# Side-chain variants of a minibinder against a Euzebya 2Fe-2S ferredoxin

Target, a 2Fe-2S ferredoxin from Euzebya: MSADDETLTARARKARVDSMQRHVLVCTAGDCPSGEAVATAMKHGVALAGARDRIGVLETLCTSICKGDGATVVVYPEGTWYGSVDVELAERIVAEHLLDGQEISDEVFLRNPLGDPPSR

Starting minibinder, 66 residues: SSELERKVELVAREALRRARAEGIPVSLEDLRIHARDLLIRSNGEEDPERLVNFALLILRALHRNR

Predicted starting complex, target first:
Amino acid sequence: MSADDETLTARARKARVDSMQRHVLVCTAGDCPSGEAVATAMKHGVALAGARDRIGVLETLCTSICKGDGATVVVYPEGTWYGSVDVELAERIVAEHLLDGQEISDEVFLRNPLGDPPSR
Amino acid sequence: SSELERKVELVAREALRRARAEGIPVSLEDLRIHARDLLIRSNGEEDPERLVNFALLILRALHRNR
């Protein structure tokens, strides 16, 4: 195996994707300033908490859900969907949901928790 | 710049003061590191009070889960 061939697995481990316990998806499509600001705030909070190896904040293309009054954010594996997210709500989502394990129930508009992985 | 470092110190020391008032252990140097990161990413324009409030939200959550 050549020294020039870094495997996908090695790259994935450097990115800590094999230790993730939660993924947060933030829609930033369509030049949405709310989405970019929300994703940035959430990444900062995860970093301050030292949780980058367990919580991944990912930016995603348009989900066609948002109404232009804030970002759409979903947390997996819980399948918790937050709408109209501004920076202040994003900060609360990090502190309360991601770190403290308590959904902000009055801000949730949909729940679709992921089930057990399928059998092979 | 000296203005950036002044804001870093302002945010870090106020967050430390409030964390100590709530009995939450944290080092000043850790707070400086995170305040600098936040201020650099906001091009130094984020309101220091908002940065302090956000730091406290995170610190409270971490403390509750210890």
């Amino acid at each position: 195996m050549s020294a020039d061939d870094e495997t996908l697995t090695a790259r994935a481990r450097k990115a800590r994707v094999d230790s993730m316990q939660r993924h947060v998806l933030v829609c930033t499509a369509g030049d949405c300033p709310s989405g970019e600001a929300v994703a940035t705030a959430m990444k900062h909070g995860v970093a301050l908490a030292g949780a980058r190896d367990r919580i991944g904040v990912l930016e995603t293309l348009c989900t066609s859900i948002c109404k232009g009054d804030g970002a759409t954010v979903v947390v997996y594996p819980e399948g918790t969907w937050y709408g109209s997210v501004d920076v202040e709500l994003a900060e609360r989502i990090v502190a309360e949901h991601l770190l403290d394990g308590q959904e902000i129930s009055d801000e949730v508009f949909l729940r679709n928790p992921l089930g057990d992985p399928p059998s092979r | 710049s000296s203005e950036l470092e002044r804001k870093v110190e302002l945010v870090a020391r106020e967050a430390l003061r409030r964390a100590r008032a709530e009995g939450i252990p944290v080092s000043l140097e850790d707070l400086r590191i995170h305040a600098r990161d936040l201020l650099i990413r906001s091009n130094g324009e984020e309101d220091p009070e908002r940065l302090v409030n956000f730091a406290l939200l995170i610190l409270r959550a971490l403390h509750r889960n210890r």

The site lay on a helical face of the target, where G45, L48, A49, V94, A95 and L99 formed a nonpolar patch. Binder helix 3 covered it with F54, I58, A61 and L62. Toward either end of that helix, R50 and R64 formed salt bridges with target E91 and D100, respectively, and N65 hydrogen-bonded to target D100 and the L99 backbone. From binder helix 2, H34 rested against target A47 and L48, while L38 and R41 met target H44.

All structures were computed rather than measured, and every statement about binding is a prediction drawn from scoring a modeled interface. Each trial was compared with its parent, the best design up to that point.

## Trial 1: L57→M

The L57→M mutation in binder helix 3 was predicted to leave binding about the same. Leucine had only grazed target E91 and A95, and methionine could not be placed reliably. A similarly sized nonpolar residue may have mattered little at so marginal a contact. The parent was retained.

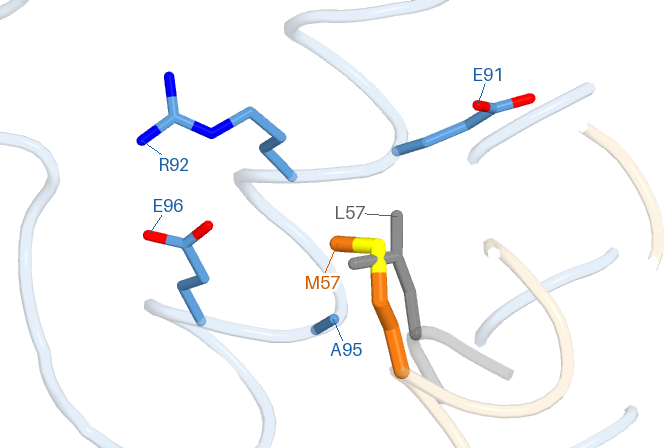
Binder L57→M near target E91, R92, A95 and E96, with the old side chain in gray, the new one in orange and target residues in blue. Here and below, any dashes link polar atoms that lie close in one sampled model; the description keeps to bonds found in a majority of the models.

## Trial 2: A61→L

With A61→L, the design was predicted to bind worse. Alanine on helix 3 had sat against target A95 and L99. The leucine variant gave no dependable geometry, so crowding is only an inference, but a spot suited to a methyl group may lack room for a branched chain. A61 stayed.

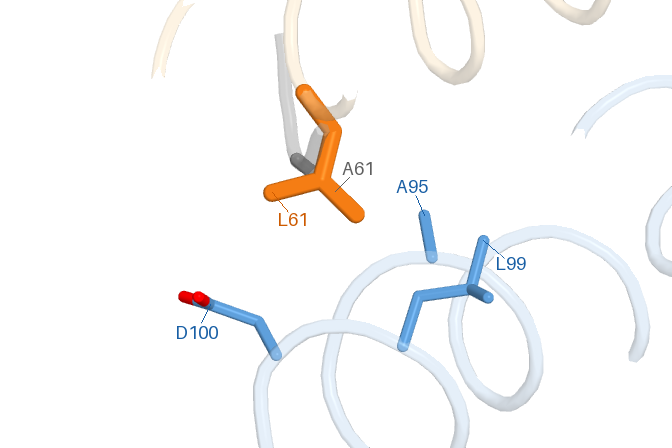
Binder A61→L beside target A95, L99 and D100.

## Trial 3: A55→F

The A55→F mutation was predicted to improve binding. Alanine on helix 3 had scarcely reached target L48, whereas phenylalanine packed against it, plausibly burying more nonpolar surface. Elsewhere, binder D37 took over from R41 in hydrogen bonding and packing with target H44, and binder L57 gained contact with target R92. These shifts may also have contributed. This variant became the parent.

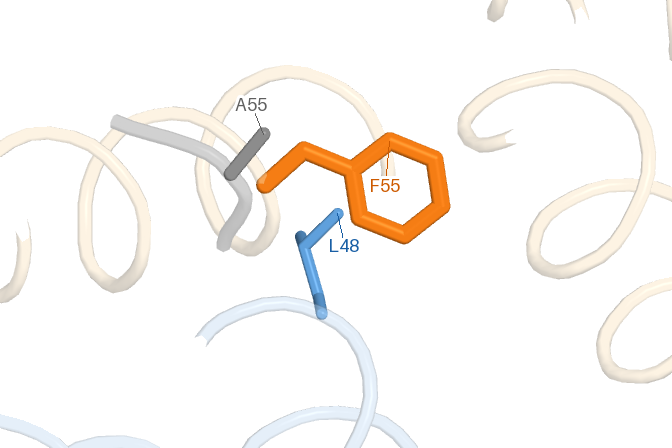
Binder A55→F with target L48.

## Trial 4: R50→N

By the model, R50→N made the design far less likely to bind. Arginine on helix 3 had formed a salt bridge with target E91, and the arrangement with asparagine was uncertain. A shorter, neutral side chain cannot supply that charge pairing, which probably accounted for the drop. R50 was kept.

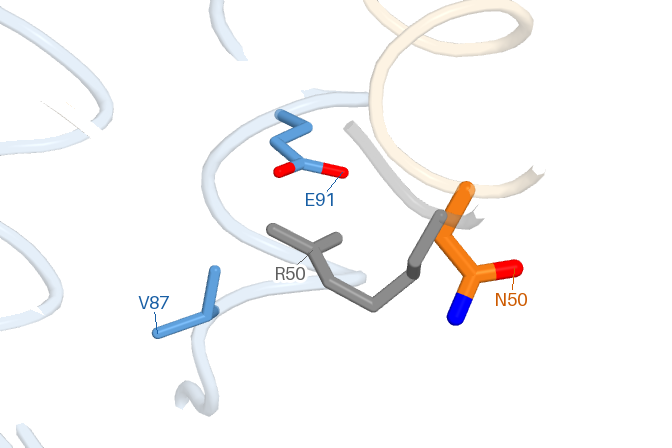
Binder R50→N near target V87 and E91.

## Trial 5: A61→F

The A61→F variant was far inferior by the score and was set aside. Alanine had fitted against target A95 and L99, while no trustworthy placement emerged for the ring. Together with the leucine result, this suggested that helix 3 approached the target too closely here to accept a large side chain.

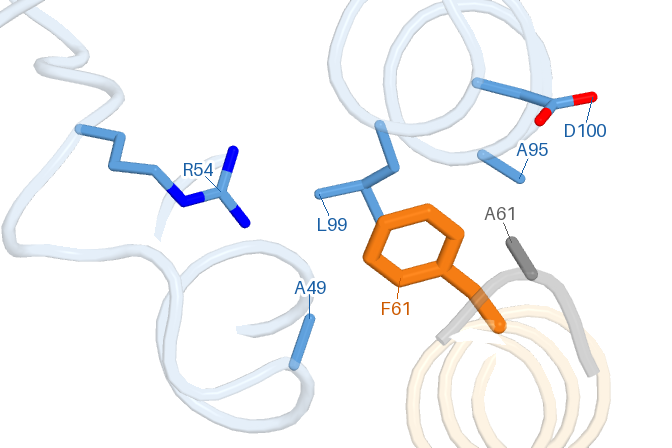
Binder A61→F among target A49, R54, A95, L99 and D100.

## Trial 6: I58→Y

I58→Y was predicted to impair binding severely. Isoleucine, in the middle of helix 3, had contacted target G45, L48, A49, V94 and A95. Tyrosine's position was unresolved, but its long ring and polar hydroxyl were probably a poor match for the center of the nonpolar patch. The parent kept I58.

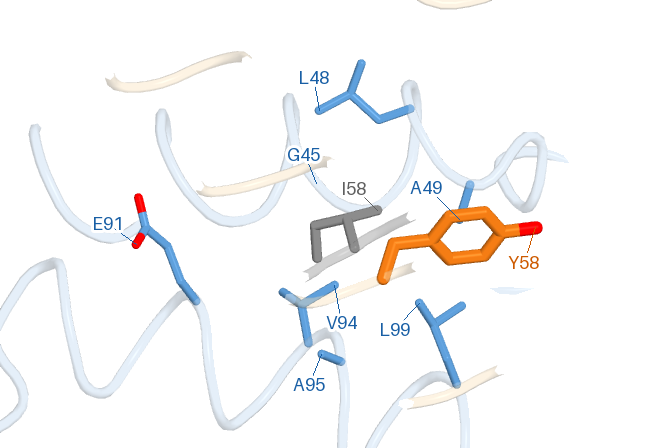
Binder I58→Y among target G45, L48, A49, V94, A95 and L99.

## Trial 7: F55→M

The design carrying F55→M was predicted to bind worse. Methionine still lay against target L48, as phenylalanine had, but binder L59 lost its contact with that residue, while binder R41 regained contact with target H44. A broad, rigid ring may have supported the packing around the target leucine better than a flexible chain. F55 remained.

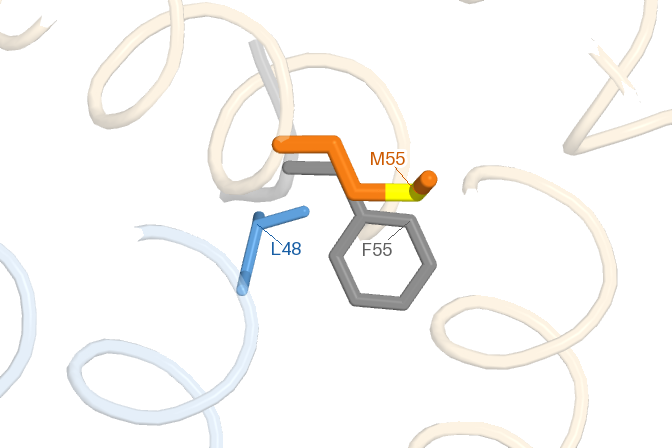
Binder F55→M next to target L48.

## Trial 8: L62→I

By the score, L62→I was superior to the parent. Both side chains reached from helix 3 to target A49, so the contacts did not explain the difference. The two residues are isomers, and the shorter reach of isoleucine may have fitted more easily. I62 was carried forward with F55.

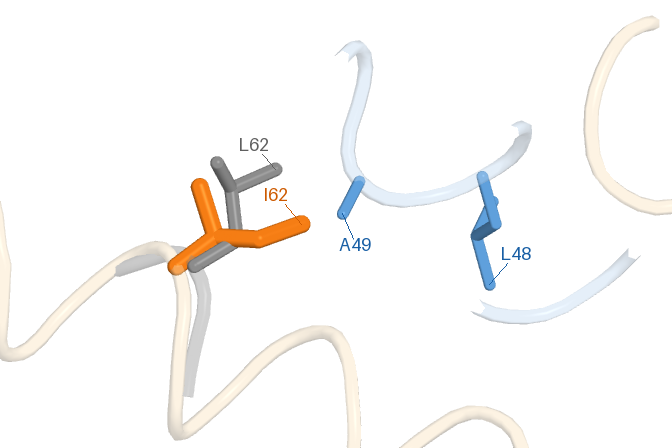
Binder L62→I beside target L48 and A49.

## Trial 9: R50→A

The R50→A variant was predicted to bind much worse. The salt bridge to target E91 disappeared, and alanine made no lasting contact in its place. Because alanine generally favors helices, the missing charge pair was a likelier cause than any weakening of helix 3. The mutation was dropped.

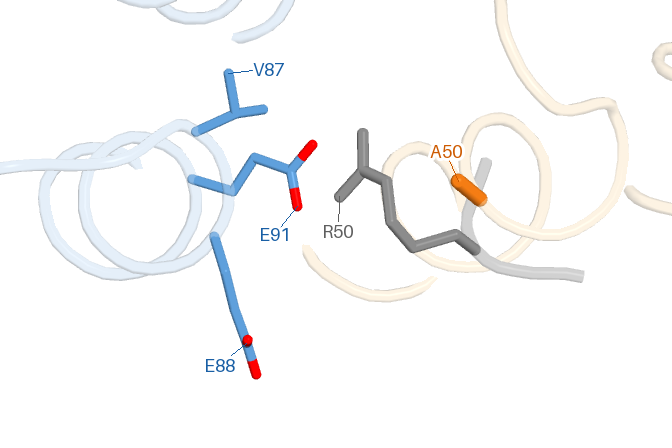
Binder R50→A near target V87, E88 and E91.

## Trial 10: R41→P

R41→P left the design less likely to bind, by the model. In this parent, arginine on helix 2 had leaned on target T40, whereas proline had no consistent partner. Also lost were the hydrogen bond from binder H34 to target H44 and the contact of binder L59 with target L48. Proline lacks a backbone amide hydrogen and may have distorted the helix. R41 was retained.

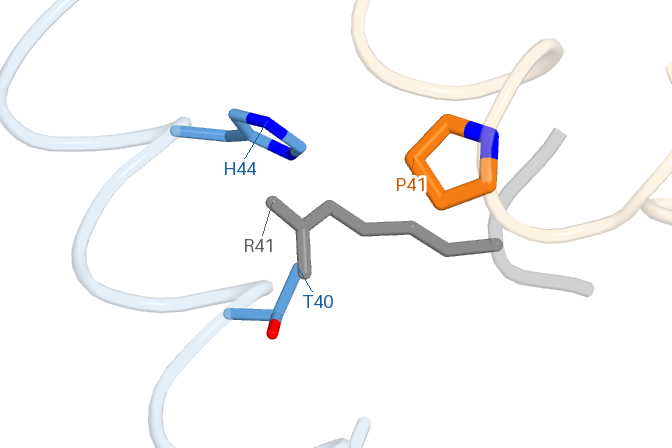
Binder R41→P with target T40 and H44.

## Trial 11: R50→E

The charge reversal R50→E was predicted to impair binding greatly and was not adopted. Glutamate replaced the salt bridge to target E91 with no stable contact, and binder H34 lost its hydrogen bond to target H44. Repulsion was possible, but neutral asparagine and alanine had also fared very poorly, pointing to the loss of arginine's pairing as the shared cause.

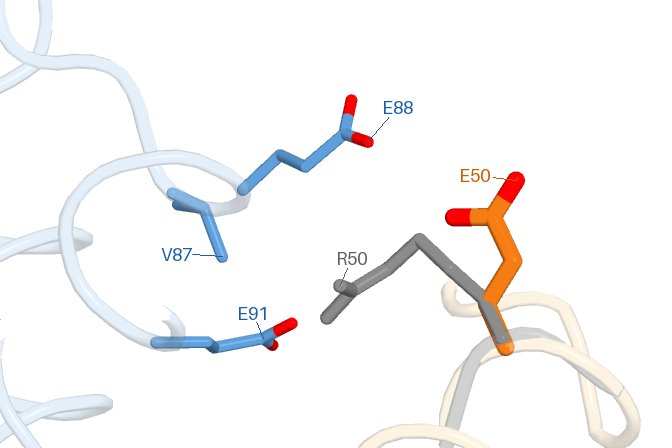
Binder R50→E alongside target V87, E88 and E91.

## Trial 12: H34→L

With H34→L, the design was far inferior by the score. Histidine on helix 2 had hydrogen-bonded to target H44 and touched target A47 and L48. Leucine preserved only the L48 contact. Nonpolar packing alone appeared insufficient at a position with a polar partner within reach, and H34 stayed.

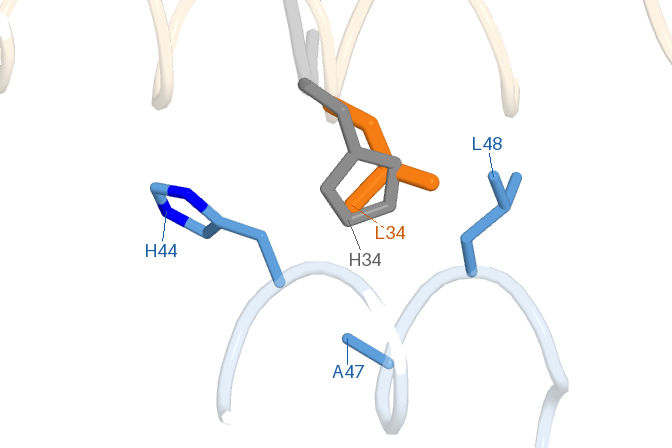
Binder H34→L beside target H44, A47 and L48.

## Trial 13: L57→Y

The L57→Y design was predicted to bind far worse. Leucine in this parent had packed against target E91, R92 and A95. Tyrosine kept the latter two, lost E91, and added packing and a hydrogen bond with target E96. That exchange did not readily explain so large a drop. Since methionine had been tolerated in an earlier parent, the rigid bulk of the ring may have been responsible. L57 was kept.

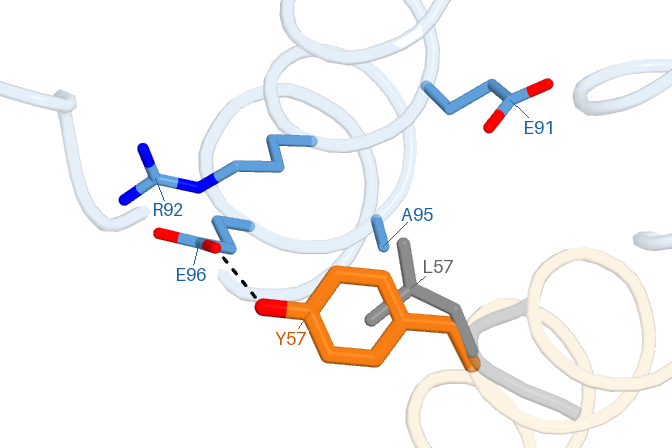
Binder L57→Y among target E91, R92, A95 and E96.

## Trial 14: R64→N

The R64→N mutation was predicted to impair binding and was discarded. Arginine near the end of helix 3 had paired with target D100, while the shorter, uncharged asparagine found no persistent contact. The penalty was milder than those at binder position 50, suggesting that this salt bridge helped but mattered less.

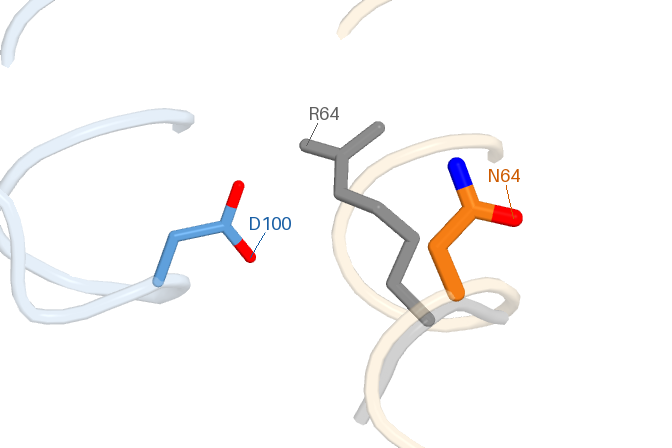
Binder R64→N with target D100.

## Trial 15: I62→A

By the model, I62→A made the design far more likely to bind. Alanine maintained the contact with target A49. Binder H34 gained packing against target H44 and binder R41 gained a hydrogen bond to target T40, although binder I58 lost contact with target L99. Removing bulk may have let the binder settle with helix 2 better engaged, consistent with shorter reach being favored from leucine to isoleucine to alanine. This variant became the parent.

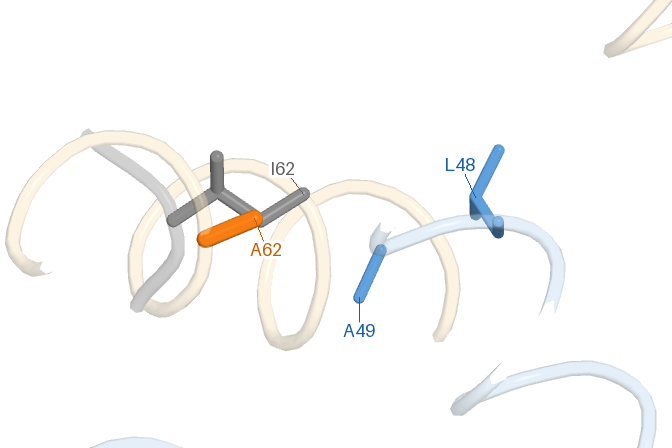
Binder I62→A next to target L48 and A49.

## Trial 16: V26→F

V26→F, in a binder loop, was about level with the parent by the score. Valine had only brushed target L48, and phenylalanine packed against it. Binder F54 also gained contact with that leucine, while binder L59 lost it. Packing around an already covered residue may simply have been redistributed. V26 was retained.

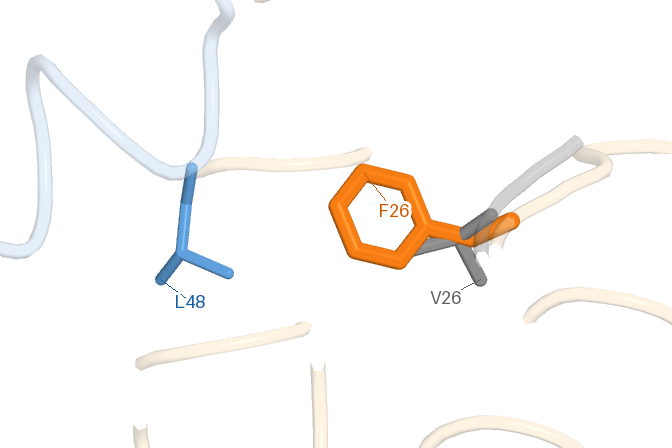
Binder V26→F near target L48.

## Trial 17: H34→D

The H34→D variant was predicted to bind worse. Like histidine, aspartate hydrogen-bonded to and packed against target H44, but it no longer touched target A47 or L48. Leucine had shown the converse defect, keeping some nonpolar contact without the hydrogen bond. Histidine probably suited this position because its ring supplied both, and it remained in place.

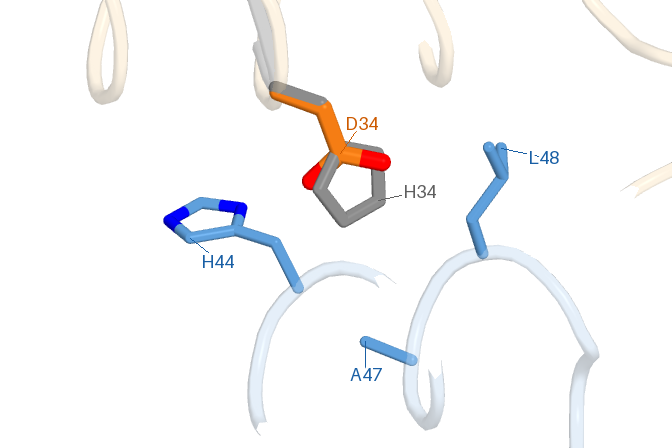
Binder H34→D with target H44, A47 and L48.

## Trial 18: N43→D

Predicted binding was essentially unchanged by N43→D. Neither residue at this binder loop position made sustained contact with the target, so the added negative charge presumably had little to act on. The mutation was not carried forward.

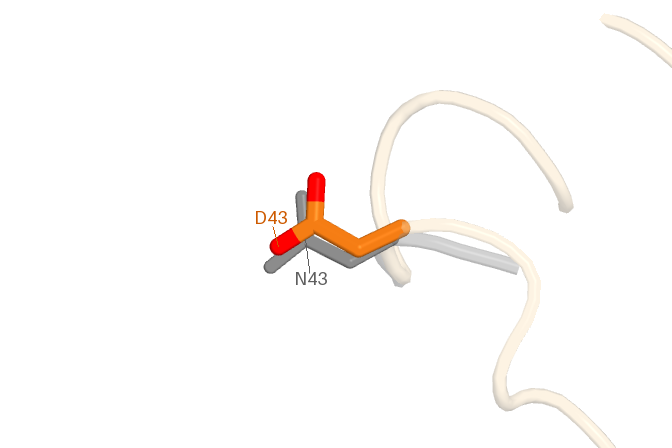
Binder N43→D, with no target residue close enough to be drawn.

## The A55→F/L62→A design

The best design overall was that of trial 15, which carried A55→F/L62→A relative to the start and was predicted to bind far better than it. Its interface was modeled with confidence.

Final sequence: SSELERKVELVAREALRRARAEGIPVSLEDLRIHARDLLIRSNGEEDPERLVNFFLLILRAAHRNR

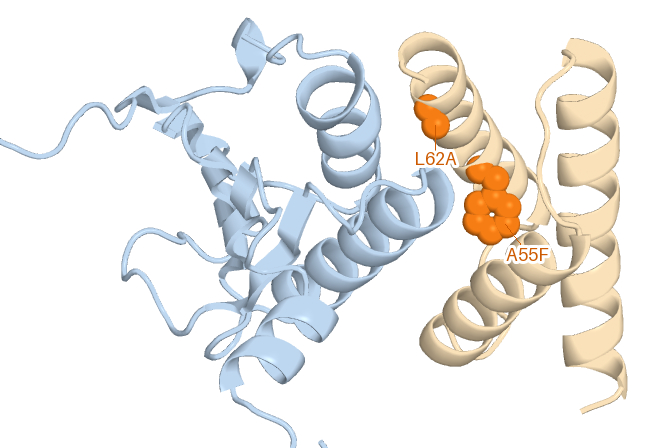
The whole final complex, with the target in pale blue, the binder in pale orange and the side chains changed by A55→F/L62→A as orange spheres.

## What the predictions favor against this target

The predictions favored a helix whose nonpolar side chains were sized to the target surface. Binder I58 occupied the center of the patch, with F54 nearby against target H44, G45 and E91. Position 55 did best with an aromatic ring on target L48, which binder L59 also contacted. Positions 61 and 62 did best with alanine, the first facing target A95 and L99 and the second target A49. A medium-sized nonpolar chain suited position 57.

Around this core, the model favored positive charges opposite the target's carboxylates, above all binder R50 with target E91, followed by binder R64 with target D100. On helix 2, it preferred histidine at position 34, combining a hydrogen bond to target H44 with packing on target A47 and L48. Binder R41 ended up engaging target E36 and T40. Binder D37 and L38 met target H44, and binder N65 bonded to target L99 and D100, but these three, like F54 and L59, were never varied.

The predictions argued against bulk at binder positions 61 and 62, tyrosine at 57 or 58, proline at 41, loss of the arginine at 50 or 64, and residues at 34 that filled only one of histidine's roles. The loop mutations at 26 and 43 brought no predicted benefit.